# Edits to a minibinder against a PepSY domain-containing protein

Target, from Paenibacillaceae (possibly one domain of the protein): MTEAEAKRIALEFVSNQSSEHYSLNFISINRSPRNSKHWSIAFEVRPAGGGVLEGPVFVIVDEDNGNAWFFG

Starting binder, 92 residues: SIVMDKFLLQQLKSLARRAKEAREEGESFNTQIIVFDEEKGLYVLSYKVKVEEDGSLTLTPKKVTKAGPGDPDEDVVEEATDIIKEKLEEEQ

Here is the predicted structure of the unmutated complex.
Amino acid sequence: MTEAEAKRIALEFVSNQSSEHYSLNFISINRSPRNSKHWSIAFEVRPAGGGVLEGPVFVIVDEDNGNAWFFG
Amino acid sequence: SIVMDKFLLQQLKSLARRAKEAREEGESFNTQIIVFDEEKGLYVLSYKVKVEEDGSLTLTPKKVTKAGPGDPDEDVVEEATDIIKEKLEEEQ
Repeated sequence: MTEAEAKRIALEFVSNQSSEHYSLNFISINRSPRNSKHWSIAFEVRPAGGGVLEGPVFVIVDEDNGNAWFFG
Repeated sequence: SIVMDKFLLQQLKSLARRAKEAREEGESFNTQIIVFDEEKGLYVLSYKVKVEEDGSLTLTPKKVTKAGPGDPDEDVVEEATDIIKEKLEEEQ
């Protein structure tokens, strides 16, 4: 699985959910330091009313099966 | 109370799938969940999900971050924890 493919999966994972209360904006993608078969994609959480939530949230993409979930 | 929107439902489904894999592997994991409370606002909650020797799962809150001023409201954390526990128990 390429980096571009992993990013696309993570974007689809978060984009299938619209929320009137916040948005998730892509920051970066890296190999997970905890598992070399995982990709770690960082997203910024932006509340709809303005401001920035402290710290990013992370989506993990499993290279072997394409599953995605939030990690933290 | 926490809004059960489509995104929260997707997060719960994804978490349940990860928990099933963790149970099969016997490996604990860490996760986050993003919830919106209609009165208290937006929260990001971190949990450790421990796989016990008998195959049961123990959920321990680690970190709570909320948008806006003030300290996190424990009632939101408790409700979120209950929602997650119920979802994970359905998958047993």

The site combined aromatic and aliphatic target residues, including Phe13, Tyr22, Leu24, Pro47, Leu53, Val57 and Phe70, with the end of the chain at Gly72. The binder's first helix lay against target Phe13, Gln17 and Phe70, while its strands covered target Tyr22, Pro47 and Leu53.

All structures and binding effects described here, however plausible, were computed rather than measured. Each variant was compared with the reference, the best design up to that point. Residues belong to the binder unless identified as the target's.

## p.Arg17Tyr + p.Gln32Met + p.Leu42Ala

These edits left computed binding about the same, and the starting design remained the reference. In the helix, Tyr17 lost the arginine's hydrogen bond to target Asn67. On the strands, residue 32 moved from target Phe71 and Gly72 to Val57, and residue 42 exchanged target Tyr22 for Leu53. The binder shifted, and new backbone hydrogen bonds from Val35 and Phe36 to target Tyr22 may have offset the losses.

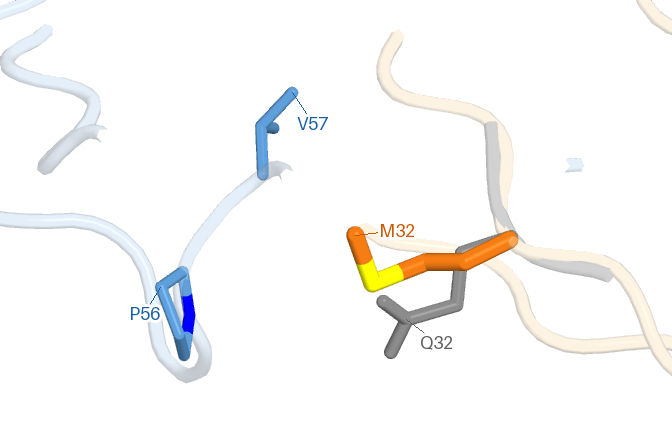
The p.Gln32Met edit near target Pro56 and Val57, with the old binder laid onto the new pose (old side chain gray, new orange, target blue). The close-ups each come from a single predicted structure, whose polar contacts are dashed; only those that persist from model to model count as bonds in the text.

## p.Thr31Ala + p.Ile34Pro + p.Ser46Asn

This variant was a poorer predicted binder and could not be placed reliably on the target. In the reference, Thr31 hydrogen-bonded to the backbone of target Phe70, and Ile34 nestled against target Tyr22, Leu24, Val57 and Phe70. Proline lacks a backbone amide hydrogen and may have disrupted the first strand, although its effect was not isolated.

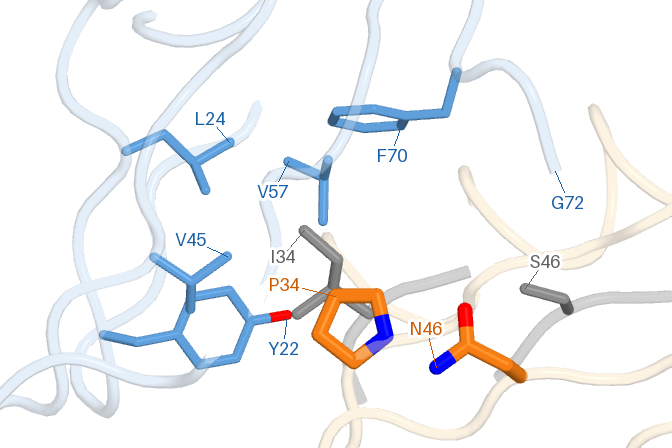
The p.Ile34Pro + p.Ser46Asn edits with target Tyr22, Leu24, Val57, Phe70 and Gly72.

## p.Leu9Gln + p.Ser14Gly

Computed binding went up greatly with this pair of helix edits, and both were carried forward. Residue 9 made no lasting target contact before or after. Ser14 had touched target Phe13 and hydrogen-bonded to the backbone of target Ala68, whereas Gly14 bonded through its own backbone to target Asn67. Removing the side chain may have let the helix sit closer, but the contacts did not fully explain so large a gain.

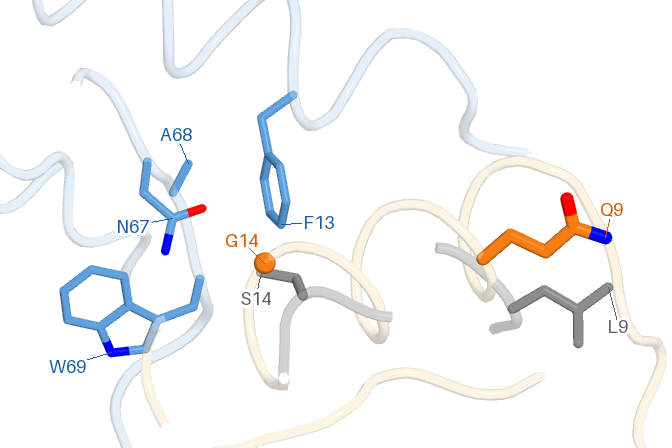
The p.Leu9Gln + p.Ser14Gly edits with target Phe13, Asn67, Ala68 and Trp69.

## p.Phe7Ser + p.Ile34Tyr + p.Lys66Trp

Predicted binding was far weaker with these edits. Phe7 had reached from the helix to target Gln17, Tyr22, Leu24 and Phe70, while Ser7 offered only a hydrogen bond to target Tyr22. Tyr34 exchanged target Phe70 for Val45, and residue 66 stayed peripheral. A small polar side chain was probably a poor substitute for a ring on this largely nonpolar patch.

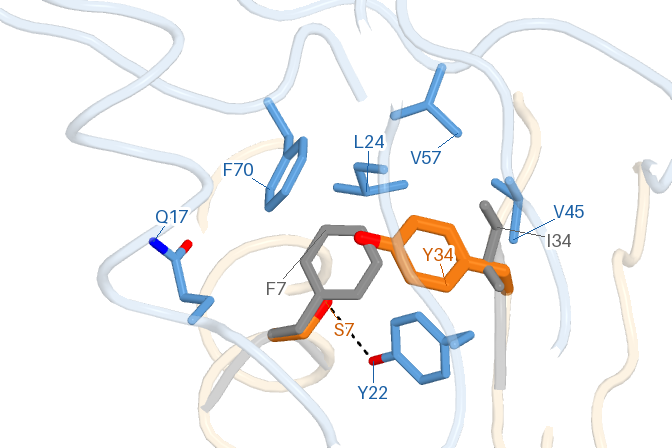
The p.Phe7Ser + p.Ile34Tyr edits near target Tyr22, Leu24, Val45 and Phe70, with the old binder superposed on the new pose.

## p.Lys6Tyr + p.Phe7Leu + p.Lys62Arg

This combination made a much poorer predicted binder. Leu7 contacted target Val14, Ser19 and Tyr22 but no longer reached target Gln17, Leu24 or Phe70. Tyr6 only grazed the target, and Arg62 preserved the lysine's hydrogen bond to the backbone of target Gly72. The changes suggested that shape mattered at position 7 as well as hydrophobicity.

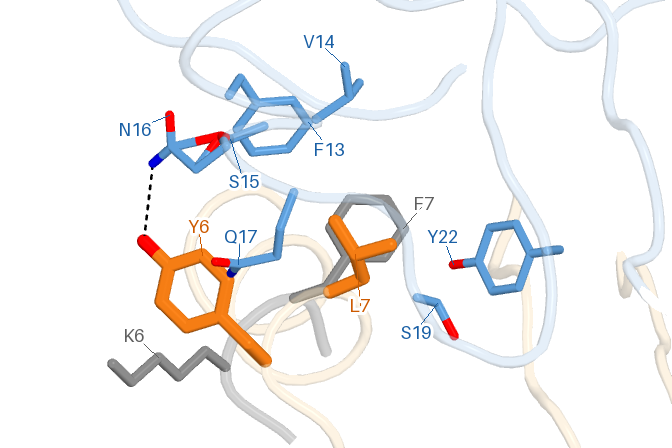
The p.Lys6Tyr + p.Phe7Leu edits with target Val14, Asn16, Gln17, Ser19 and Tyr22.

## p.Asp5Leu + p.Leu15Ile

With these two edits, computed binding went down sharply. Loop residue 5 and helix residue 15 made only marginal contact in either form, but the unedited Phe7 lost its packing against target Leu24 and Phe70. Aspartate can stabilize the start of a helix, and isoleucine suits helices less well than leucine, so an indirect effect on the helix was possible.

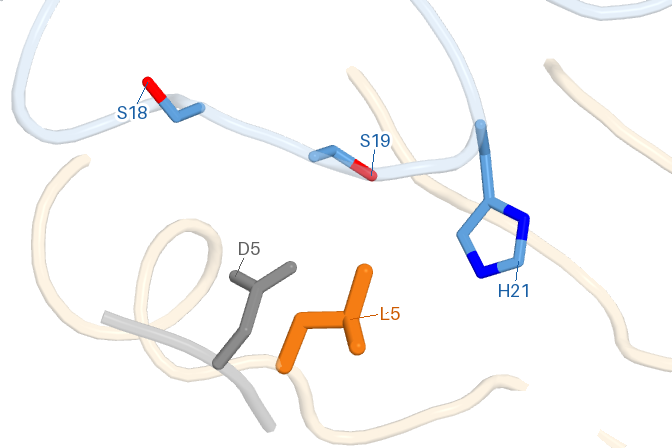
The p.Asp5Leu edit with target Ser18, Ser19 and His21.

## p.Asp5Asn + p.Gly14Leu + p.Ala67Gly

The variant was a far poorer predicted binder, and no dependable arrangement of the complex emerged. Leu14 added bulk where the glycine backbone had bonded to target Asn67, while Gly67 in the third strand removed a methyl group that had rested on target Pro47. Crowding or lost packing could have contributed, but neither could be confirmed.

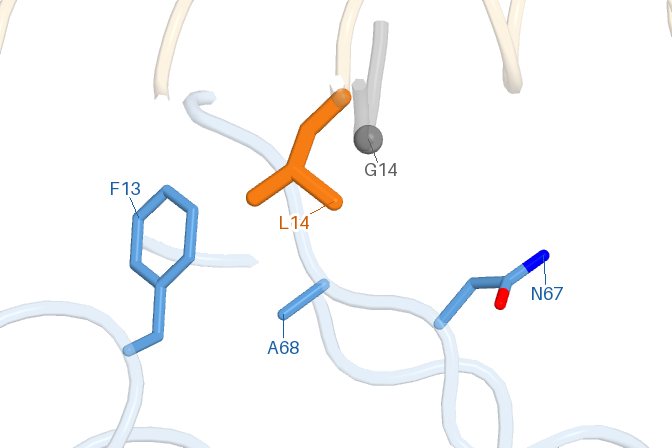
The p.Gly14Leu edit with target Phe13, Asn67 and Ala68.

## p.Gln10Glu + p.Lys48Arg + p.Lys66Arg

Predicted binding was stronger, and this variant became the reference. Gln10 had lain against target Phe13, whereas Glu10 also reached target Gln17 and Phe70. Further along the helix, Glu21 gained a salt bridge with target Arg34. Neither new arginine held a steady contact, so a better-seated helix was a plausible explanation, though no single edit could be credited.

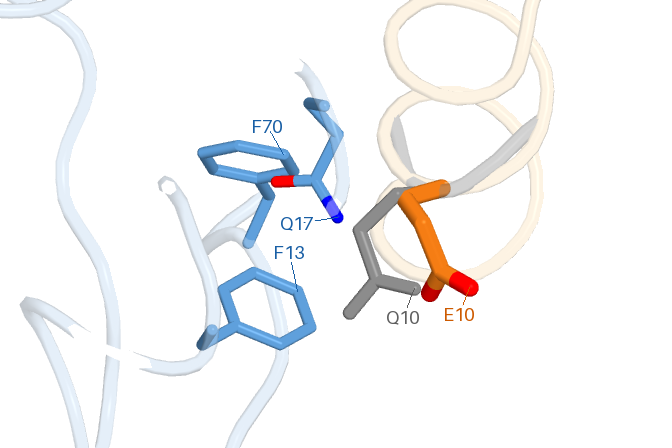
The p.Gln10Glu edit near target Phe13, Gln17 and Phe70, with the old binder superposed on the new pose.

## p.Phe7Leu + p.Arg18Phe

Computed binding went down steeply for this pair. Leu7 kept most of the phenylalanine's partners but lost target Leu24. Arg18 had lain along target Phe71 and Gly72, hydrogen-bonding to the latter's backbone, while Phe18 met target Trp69 and Phe71 without that bond. Removing a positive charge near target Arg34 apparently did not make up for these losses.

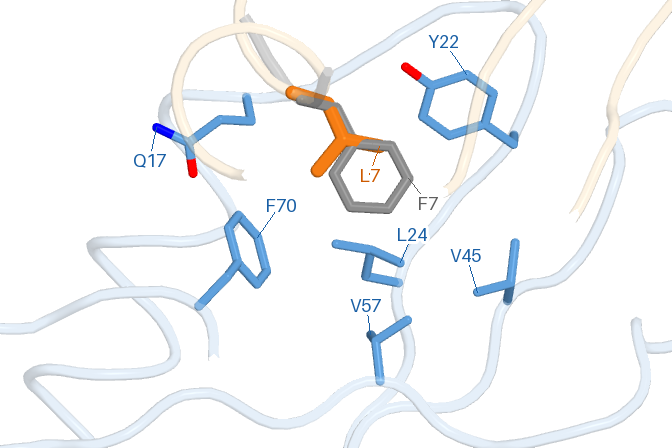
The p.Phe7Leu edit with target Gln17, Tyr22, Leu24 and Phe70.

## p.Gly14Met + p.Thr31Tyr + p.Phe36Tyr

These edits gave much weaker predicted binding and left the binder's placement uncertain. Gly14 and Thr31 had sat lightly against the end of the target chain, and Phe36 had rested on target His21. All three replacements were larger, so crowding was a possible cause.

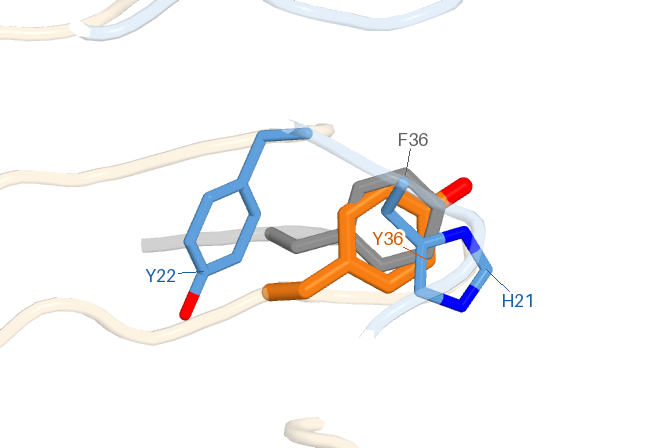
The p.Phe36Tyr edit with target His21 and Tyr22.

## p.Lys6Gln + p.Leu15Met + p.Glu21His

A much poorer predicted binder resulted from these helix edits. Gln6 lost the lysine's packing against target Gln17, His21 lost the salt bridge with target Arg34, and residue 15 remained marginal. The binder also moved, separating Glu10 from target Phe13 and Phe70. The original charged residues may have helped to position the helix.

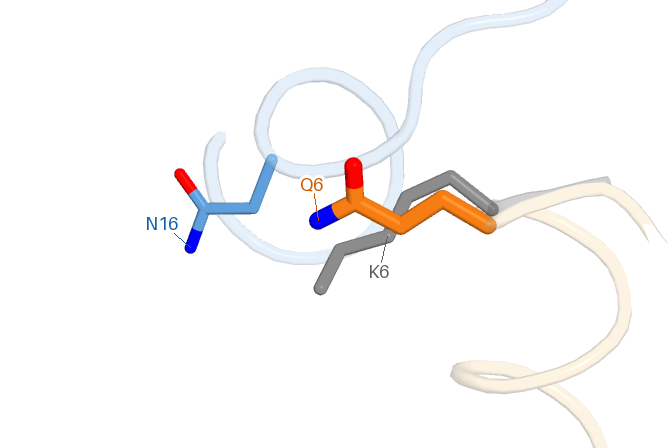
The p.Lys6Gln edit near target Asn16, with the old binder superposed on the new pose.

## p.Ile34Val + p.Val44Gly + p.Ser46Arg

Computed binding went up, and all three strand edits entered the reference. Residue 34 moved from target Val45 to Leu53, a contact that residue 44 largely gave up as glycine. Ser46 had lacked a stable partner, but Arg46 hydrogen-bonded to the backbone of target Glu54.

Nearby, Gln32 gained a hydrogen bond to the backbone of target Gly55, Phe36 reached target Tyr22, and Leu42 reached target Val45. The smaller side chains may have let the sheet settle while the long arginine added a polar anchor.

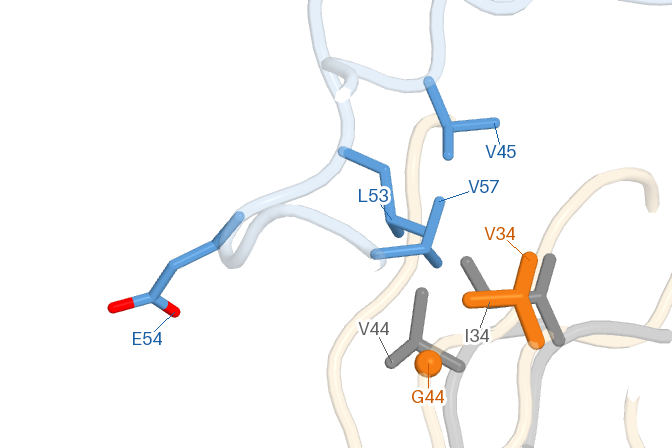
The p.Ile34Val + p.Val44Gly edits with target Val45, Leu53, Glu54 and Val57.

## p.Glu10Met + p.Arg18Tyr + p.Leu42Lys

Predicted binding was far weaker for this variant. Met10 lost target Gln17, and Tyr18 hydrogen-bonded to target Trp69 instead of Gly72. Lys42 left target Tyr22, Val45 and Pro47 for Ala48 and Gly49, perhaps because a charge suited that nonpolar patch poorly. The binder shifted, and Lys63 lost a salt bridge with target Glu54.

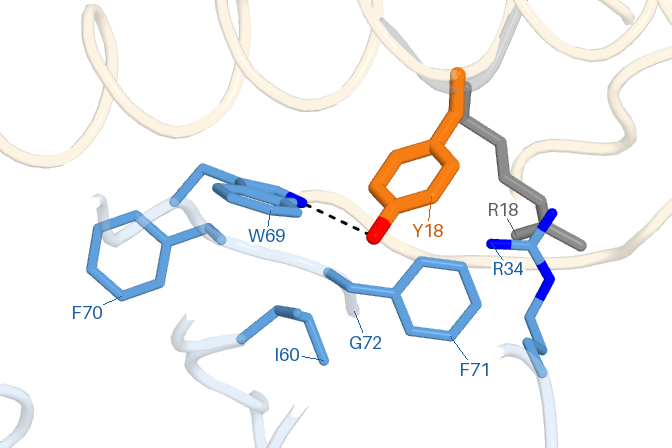
The p.Arg18Tyr edit with target Arg34, Trp69, Phe71 and Gly72.

## p.Gly14Tyr + p.Thr31Ser + p.Gln32Asn

This variant was a poorer predicted binder. Tyr14 spread across target Trp69 through Gly72, but Arg18 lost its contact with target Phe71 and its bond to target Gly72, suggesting competition for that surface. Ser31 stayed marginal, and the shorter Asn32 lost the glutamine's hydrogen bonds to the backbone of target Gly55 and Pro56. A large residue could thus fit at position 14, but its added packing brought no net benefit here.

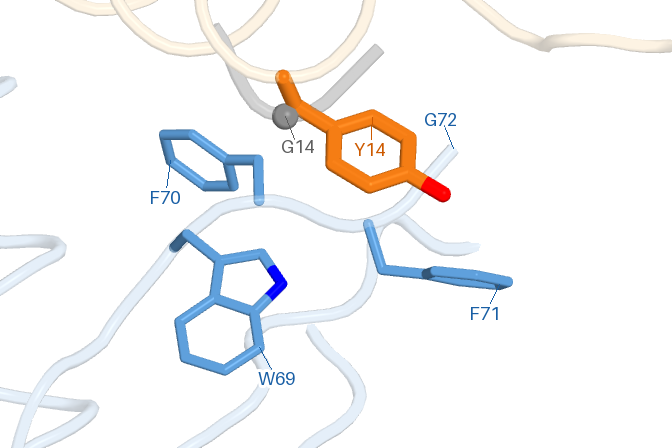
The p.Gly14Tyr edit with target Trp69, Phe70, Phe71 and Gly72.

## p.Arg17Lys + p.Leu42Phe + p.Lys63Glu

Computed binding went down greatly with these edits. Lys17 retained contact with target Trp69, while Phe42 exchanged target Val45 for His21, and Phe36 lost target Tyr22. The charge reversal at position 63 in the third strand removed the salt bridge with target Glu54. Both altered packing and lost attraction could have contributed.

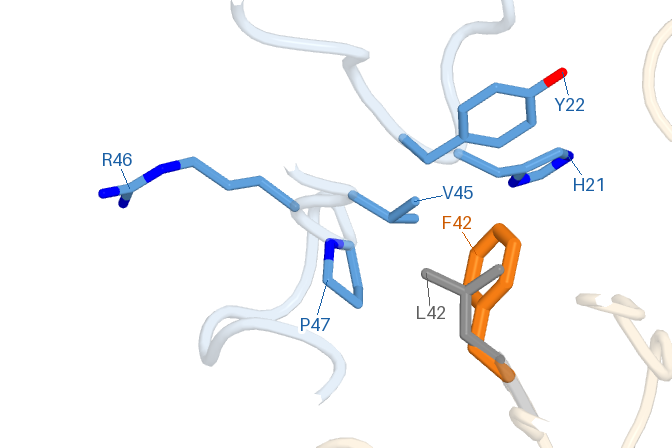
The p.Leu42Phe edit with target His21, Tyr22, Val45 and Pro47.

## p.Arg18Ser + p.Leu42Tyr + p.Tyr43Val

The combination was a far poorer predicted binder. Ser18 kept the hydrogen bond to target Gly72 but not the arginine's packing, and Val43 lost a glancing contact with target Leu53. Tyr42, like Phe42, traded target Val45 for His21. In both variants Asp5 lost target Tyr22 and Phe7 lost target Val57, suggesting that a ring at position 42 disturbed the wider interface.

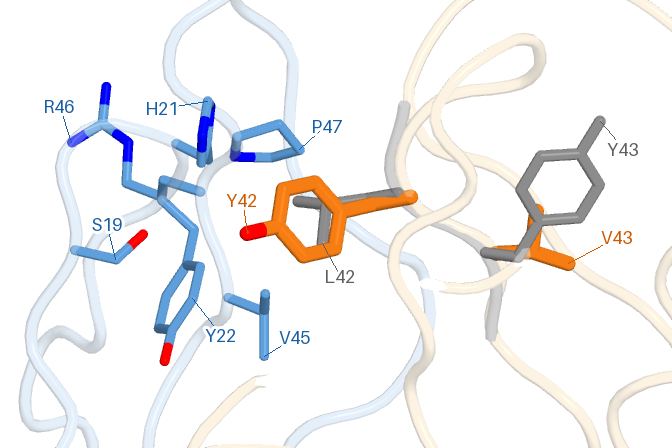
The p.Leu42Tyr + p.Tyr43Val edits with target His21, Tyr22, Val45 and Pro47.

## p.Phe7Leu + p.Glu10Ala + p.Lys63Arg

Predicted binding was weaker with this set. Leu7 kept target Tyr22 and Phe70 but exchanged nonpolar target Leu24 and Val57 for polar Gln17 and Ser19. Ala10 no longer reached target Gln17. Because Arg63 preserved the salt bridge with target Glu54, the helix edits were the likelier cause.

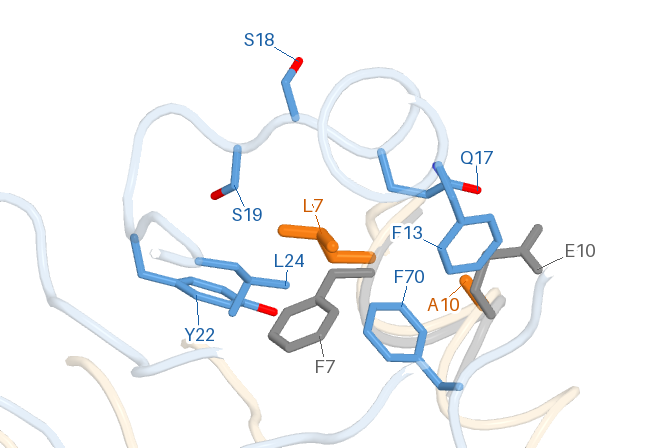
The p.Phe7Leu + p.Glu10Ala edits with target Phe13, Gln17, Ser19, Tyr22, Leu24 and Phe70.

## The final design and what the predictions favored

The best design carried p.Leu9Gln + p.Gln10Glu + p.Ser14Gly + p.Ile34Val + p.Val44Gly + p.Ser46Arg + p.Lys48Arg + p.Lys66Arg. It was a far better predicted binder than the start, with a confidently modelled interface.

Final binder: SIVMDKFLQEQLKGLARRAKEAREEGESFNTQIVVFDEEKGLYGLRYRVKVEEDGSLTLTPKKVTRAGPGDPDEDVVEEATDIIKEKLEEEQ

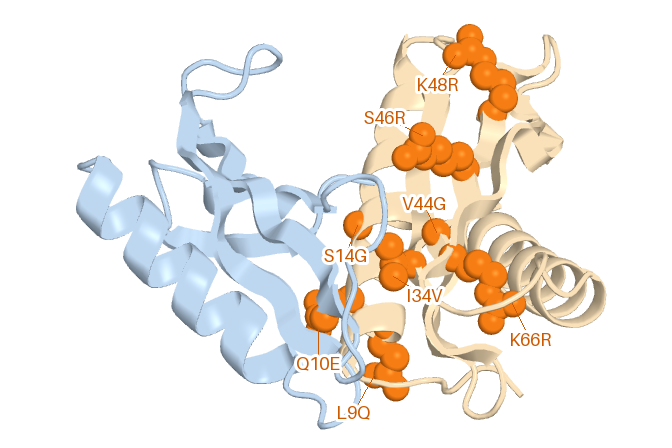
The final complex, with the target pale blue, the binder pale orange and side chains that differ from the start as orange spheres.

Because edits always came in groups, preferences at single positions remained inferences. On the helix, the predictions favored aromatic Phe7 against target Tyr22, Leu24, Val57 and Phe70, with Glu10 across target Phe13, Gln17 and Phe70. They also favored glycine at position 14 and a long hydrogen-bond donor, Arg18, at the end of the target chain.

On the strands, they favored compact Val34 and Gly44 near target Leu53, aromatic Phe36 against target His21 and Tyr22, and aliphatic Leu42 against target Tyr22, Val45 and Pro47. Polar contacts completed the interface, with Gln32 and Arg46 bonding to the target backbone and a positive residue 63 facing target Glu54.

The changes to avoid were those that accompanied weaker predicted binding, chiefly smaller residues at position 7, bulk at 14, replacement of Arg18, proline or tyrosine at 34, a ring or lysine at 42, and a negative charge at 63.